# Substitutions in a nanobody against a bacterial GYF domain-containing protein

The target was a bacterial GYF domain-containing protein: MRFWVFDKRTKKILGPYSVERFKAMPGLLTLDTKVAPEGASRVHDWRKVKDVPVLKGLLDAVGTPENPEVVEPDEPTPPPKR

The starting nanobody, numbered sequentially along the chain: QVQLQESGGGLVQAGGSLRLSCAASGISIRYPLVAWYRQTPGKQRERIAIINTDGTPYYVDSVKGRFTISRDDAKNTMYLQMNSLIPEDTAVYYCNLIRVSDDDANDFWGRGTQVTVSS

The two are predicted to dock like this:
Amino acid sequence: MRFWVFDKRTKKILGPYSVERFKAMPGLLTLDTKVAPEGASRVHDWRKVKDVPVLKGLLDAVGTPENPEVVEPDEPTPPPKR
Amino acid sequence: QVQLQESGGGLVQAGGSLRLSCAASGISIRYPLVAWYRQTPGKQRERIAIINTDGTPYYVDSVKGRFTISRDDAKNTMYLQMNSLIPEDTAVYYCNLIRVSDDDANDFWGRGTQVTVSS
């Protein structure tokens, strides 16, 4: 399953990316990041990551903080599984 | 005020080609998600092509290899090149923009243009 993602920095829509591709791009998602499934393009299909279980689960699994008080010295670099 | 105007539709024989245009005003097409839809009577509107802001296109299988979506950001216009048309392509074609921001998302639709492919 792939998702479009709204990039706040550039104001552009990126993707669509698979869940595995999101795992390889740490820092792209926050709980407030707007996403929509690849096949959807209506306004109500755009939701925050916190309301999208498969993507929220990525953030919960790596323990990425929503605030900057926790600073990792190195980027997480999970190897590609495929 | 946002307005989308399709043009380029019409009657064409099977095997022919058409190019649809969608001119946007009141919104820049650089940032929205840009798509073409089509609808036949009695069916739901179907997204057939979509292009992201970096110009990467995506198509449903039924049009892949025959249709090409593109955008010209300087002219604020998007296009759908339709080649090798078949009668099943007969539909009203709509352009669509989805504008996303930090707080909301808005969609915009054209009025549609009829494409009729005769056998």

The structures here were computed, not measured, so every effect on binding is a prediction.

1. The first candidate carried I98Y in the binder's CDR3, where isoleucine lay against target S41 and W46. The variant was predicted to bind less strongly than the starting design and was set aside. It had no reliably modelled binding position; the aromatic ring may have been too bulky for this spot.

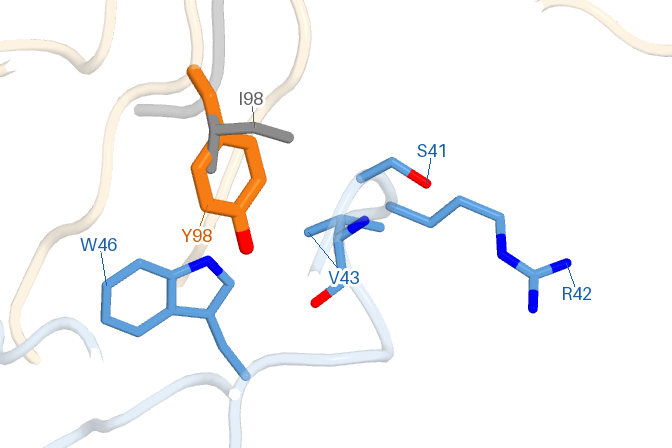
I98Y near target S41, R42, V43 and W46, with the old side chain gray, the new one orange and target residues blue. Each close-up shows one of several predicted models, with close polar atoms joined by dashes; the description keeps to bonds found in a majority of the models.

2. N96D added a negative charge at a CDR3 position with no consistent target contact. Predicted binding went down, and N96 stayed. The variant's placement was uncertain, leaving the loss unexplained by contacts, though a charge at the loop's base might have unsettled it.

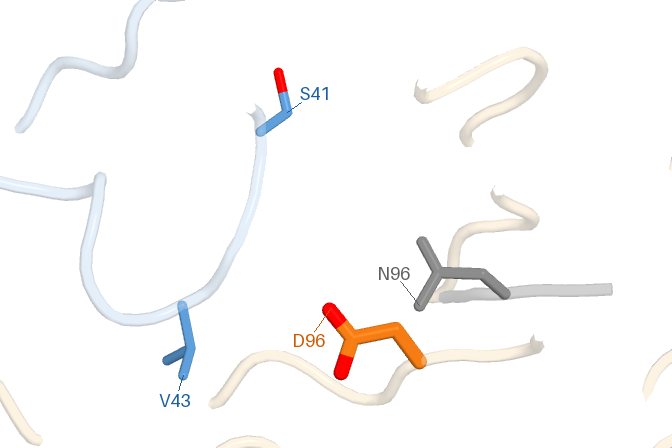
N96D with target S41 and V43.

3. I50L/D102S/D104G altered CDR2 and CDR3 together. Binder I50 had rested on target W4 and D102 on target K8, while D104 grazed target K34. The modelled interaction was weakened, and all three substitutions were dropped. No dependable arrangement of the complex emerged, and the loss could not be assigned to any one change.

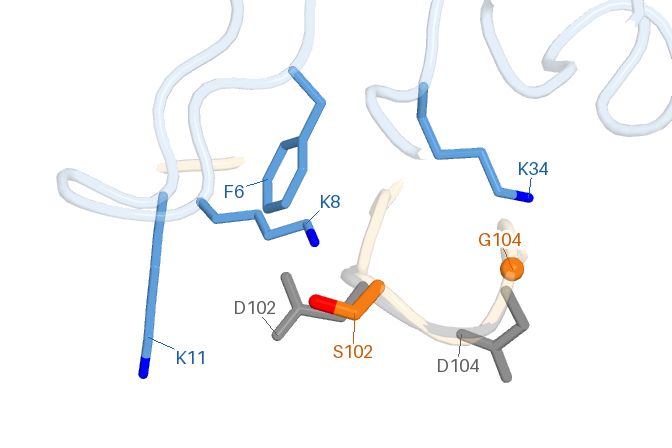
D102S and D104G with target F6, K8, K11 and K34.

4. N106V replaced a polar CDR3 residue that only brushed target V43. Compared with the best design so far, still the starting one, it showed no real change in predicted affinity and was not kept. Valine made the same glancing contact, probably burying too little surface to matter.

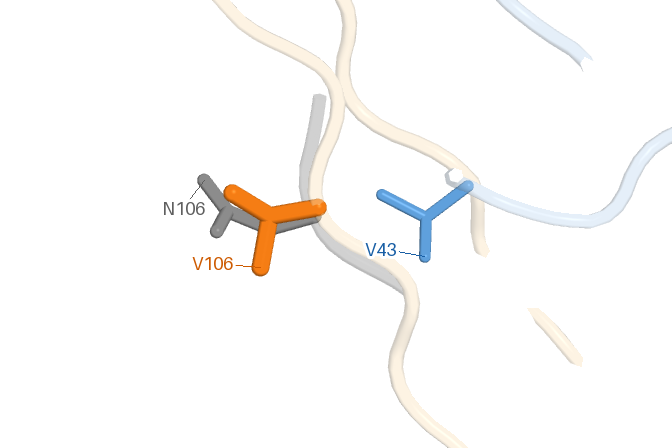
N106V beside target V43.

5. D102Q removed the charge from the CDR3 residue lying against target K8. The candidate ended up with about the same predicted binding and was not adopted. Glutamine left K8 and hydrogen-bonded to the backbone of target D32, while binder V100 lost contact with target K34. The gains and losses may have cancelled.

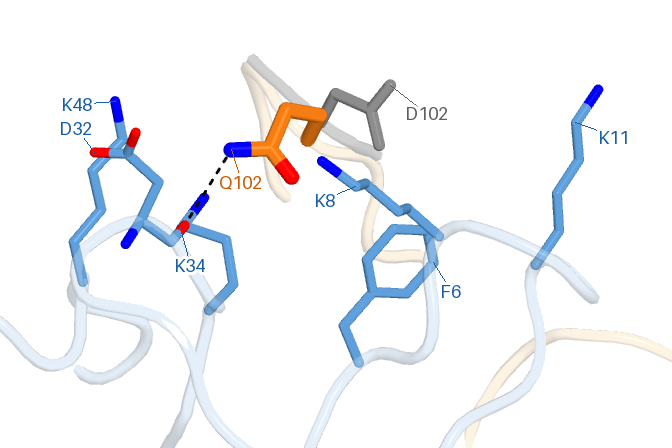
D102Q among target F6, K8, K11, D32, K34 and K48.

6. D103L changed a CDR3 aspartate at the fringe of target K34. The variant was predicted to bind about as strongly as the best design so far, which stood. Leucine also scarcely reached the lysine, suggesting that neither charge nor hydrophobicity counted for much here.

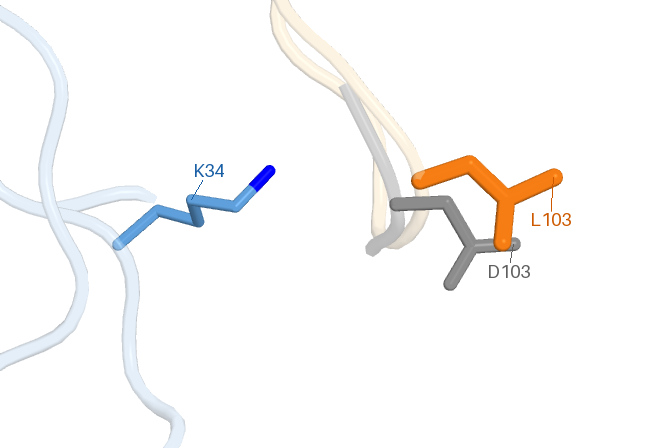
D103L beside target K34.

7. Y58M/V100S/D102Y came next. In CDR2, Y58 had covered target W4 and P16; in CDR3, V100 had nestled against target F6, K34 and W46, and D102 against target K8. With these substitutions, expected binding fell, and none was retained. The complex could not be modelled with confidence. Putting polar serine among aromatic rings was a plausible cost, but it was not tested alone.

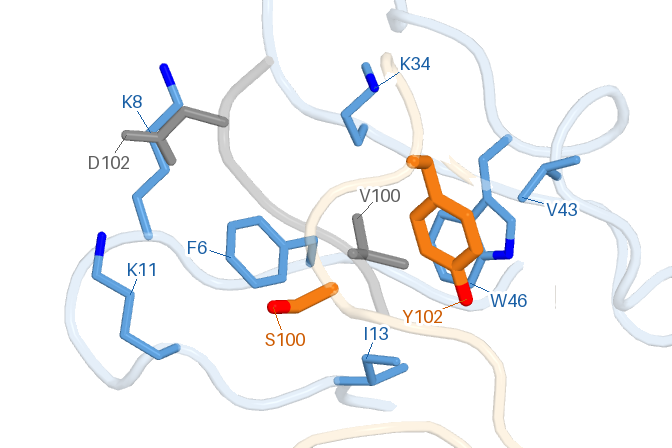
D102Y and V100S, overlaid on the earlier design's pose, with target F6, K8, K11, I13, K34, V43 and W46.

8. A105V enlarged a CDR3 alanine that sat against target V43 and W46. The predicted interaction was strengthened, and this became the best design so far. Valine kept both partners, and the backbones of binder S101 and D102 gained hydrogen bonds to target K34. The extra methyl groups probably filled out the hydrophobic contact and helped seat the loop.

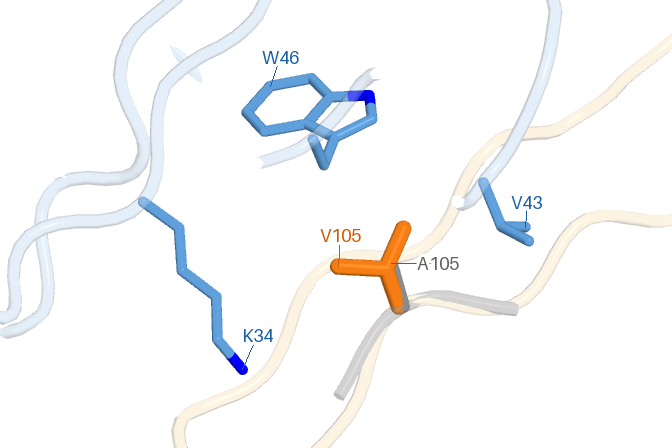
A105V with target K34, V43 and W46.

9. V100L lengthened the CDR3 side chain now surrounded by target F6, I13, K34 and W46. The candidate showed a large loss of predicted affinity, so valine stayed. Leucine touched the same residues, but binder D102 lost its backbone hydrogen bond to K34, and contacts from binder Y37, R47 and I98 shifted around target A40, S41 and R42. Leucine likely fitted poorly and displaced the loop, a reminder that keeping the same neighbours does not guarantee the same fit.

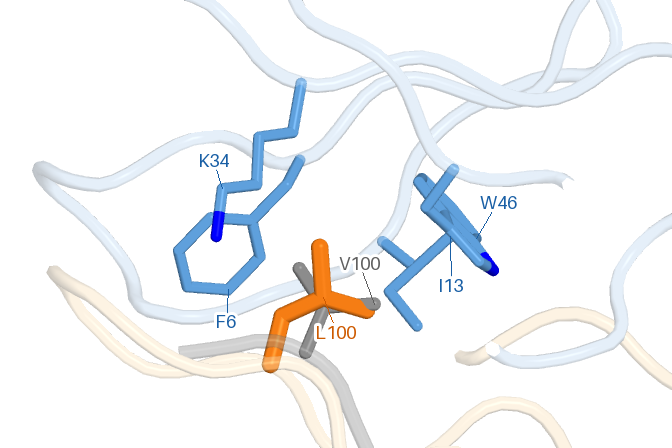
V100L among target F6, I13, K34 and W46.

10. T53S removed a methyl group from a CDR2 residue that leaned on target K12 and hydrogen-bonded to the backbone of target I13. The result was a stronger predicted binder, and the substitution was carried forward. Serine preserved those contacts, added packing against I13, and formed a backbone-to-backbone hydrogen bond with it. The smaller side chain probably let the loop settle closer to the target strand. Farther away, contacts around target A40, S41 and R42 shifted much as they had with V100L, so that shift was unlikely to explain either outcome.

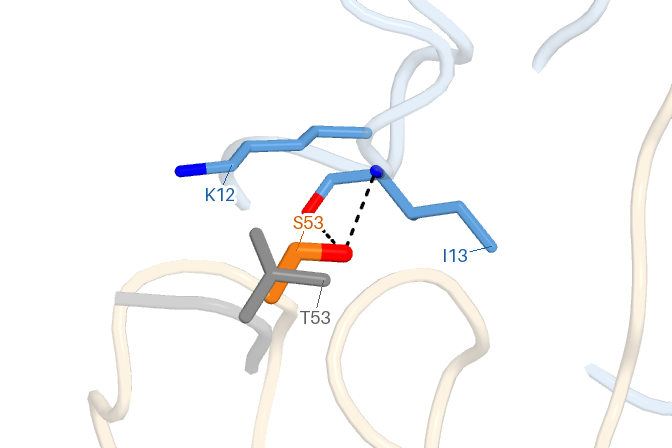
T53S beside target K12 and I13.

11. T56D placed a negative charge in CDR2, where threonine had no lasting contact with the target. The variant was predicted to bind more strongly and became the best design so far. Aspartate made no steady contact either, so the contacts did not explain the gain. Longer-range attraction to the target's lysines and arginines, or a change in loop shape, remained possibilities.

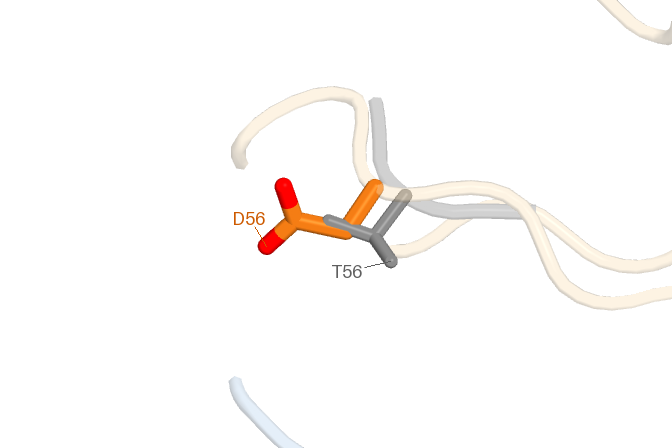
T56D, with no target residue close enough to be drawn.

12. D107E extended an acidic CDR3 side chain that touched target V43. Predicted binding stayed roughly flat, and the substitution was left behind. Glutamate kept V43 and formed a salt bridge with target R42, which binder W109 now also touched. An exposed ion pair often barely repays the cost of shedding water and immobilizing long side chains, which may have been the case here.

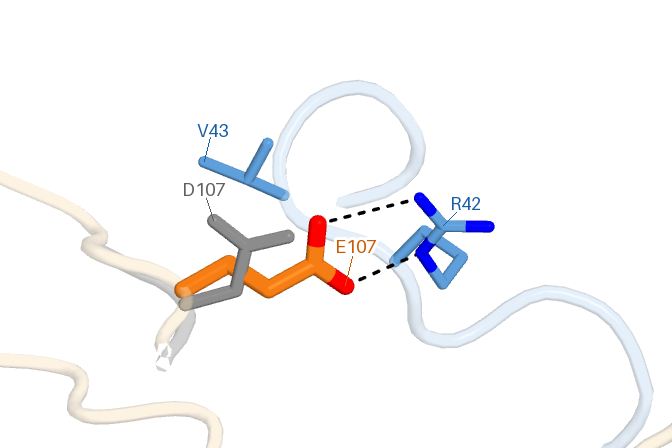
D107E with target R42 and V43.

13. Y58F/N106S/D107V combined a CDR2 change with two in CDR3. Binder Y58 had contacted target W4 and P16, N106 had skimmed target V43, and D107 had pressed against it. The modelled interaction grew stronger, and all three were carried forward. F58 retained P16 but not W4, S106 remained peripheral, and V107 lay against both R42 and V43 of the target. Valine plausibly suited V43 and the hydrocarbon stem of R42 better than an acid did, but no candidate isolated its contribution.

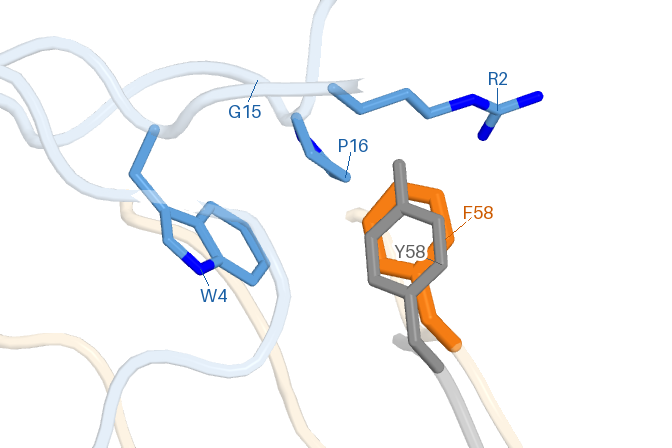
Y58F with target R2, W4, G15 and P16.

14. S101N changed a CDR3 residue whose backbone hydrogen-bonded to target K34. Against the best design so far, predicted affinity was essentially unchanged, and serine remained. Asparagine kept the bond, as might be expected for an interaction made by the main chain.

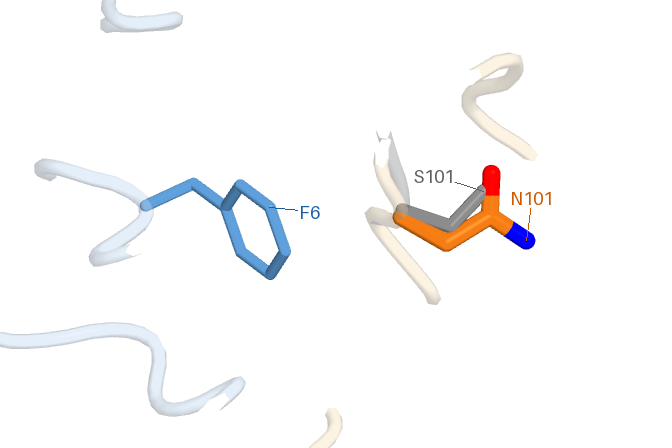
S101N near target F6.

15. D102E lengthened the next CDR3 residue, which also held target K34 through its backbone. The candidate came out binding much like the best design so far in the predictions and was not adopted. Glutamate preserved that bond and reached target K8, packing against it and forming a salt bridge. Together with D102Q, this suggested that the side chain here was too exposed to contribute much.

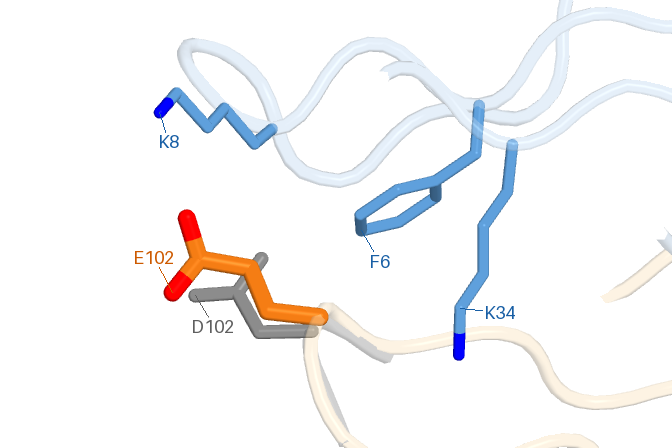
D102E with target F6, K8 and K34.

16. V100Y put an aromatic ring where CDR3 met target F6, I13, K34 and W46. The variant was predicted to bind far less strongly and was discarded. Tyrosine hydrogen-bonded to K34 but lost I13. The backbone bonds from binder S101 and D102 to K34 disappeared, as did the contact between binder V107 and target V43. Like leucine, tyrosine seemed too large for the site, and its new bond did not make up for the disruption.

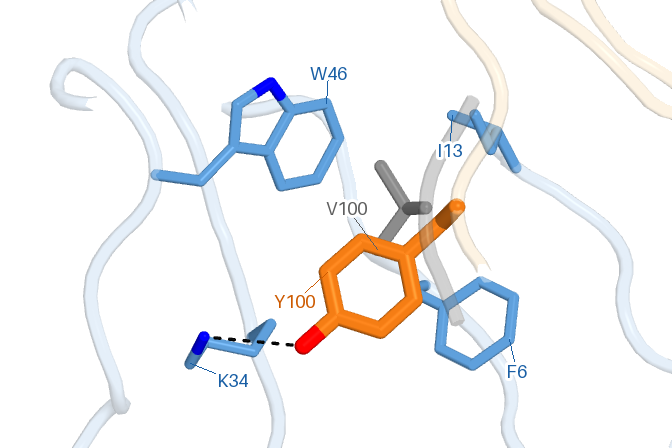
V100Y among target F6, I13, K34 and W46.

The best design overall carried T53S/T56D/Y58F/A105V/N106S/D107V. It was predicted to bind far better than the starting nanobody, with a confidently modelled interface.

Its sequence: QVQLQESGGGLVQAGGSLRLSCAASGISIRYPLVAWYRQTPGKQRERIAIINSDGDPFYVDSVKGRFTISRDDAKNTMYLQMNSLIPEDTAVYYCNLIRVSDDDVSVFWGRGTQVTVSS

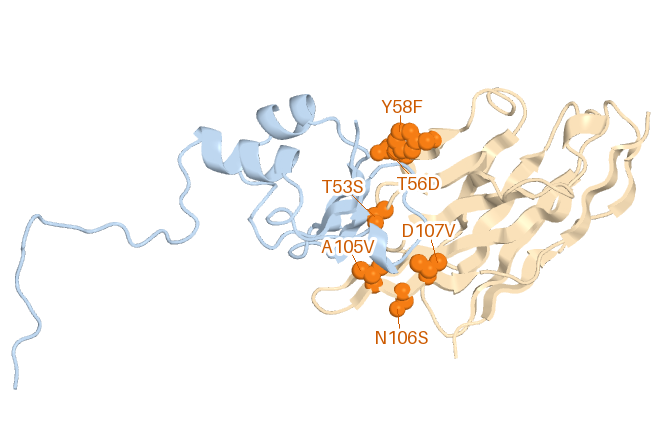
The final complex, with the target pale blue, the binder pale orange and side chains that differ from the start as orange spheres.

The predictions favor compact hydrophobic side chains in CDR3: valine at binder position 100 against target F6, I13, K34 and W46, valine at 105 against target V43 and W46, and isoleucine at 98 against W46. Valine at 107 and phenylalanine at 58, the latter on target P16, fit this nonpolar pattern, although they were tested only as part of a group. The backbone at binder positions 101 and 102 should remain able to bond to target K34.

In CDR2, the predictions favor a small serine at 53, close against target K12 and I13, and aspartate at 56, for reasons that remain unclear. The final model also placed binder Y31 on target K11 and K12, binder L33 on target W4 and I13, and binder I50 on W4. Binder R47 and N52 hydrogen-bonded to the backbone at target E38 and G15, respectively, and binder D54 formed a salt bridge with target K12. None of these supporting binder residues was varied alone.

The changes to avoid, by these predictions, are larger side chains at binder position 100 above all, followed by tyrosine at 98 and aspartate at 96. New salt bridges to target K8 or R42, and hydrophobic residues at the peripheral binder positions 103 and 106, brought no clear predicted benefit.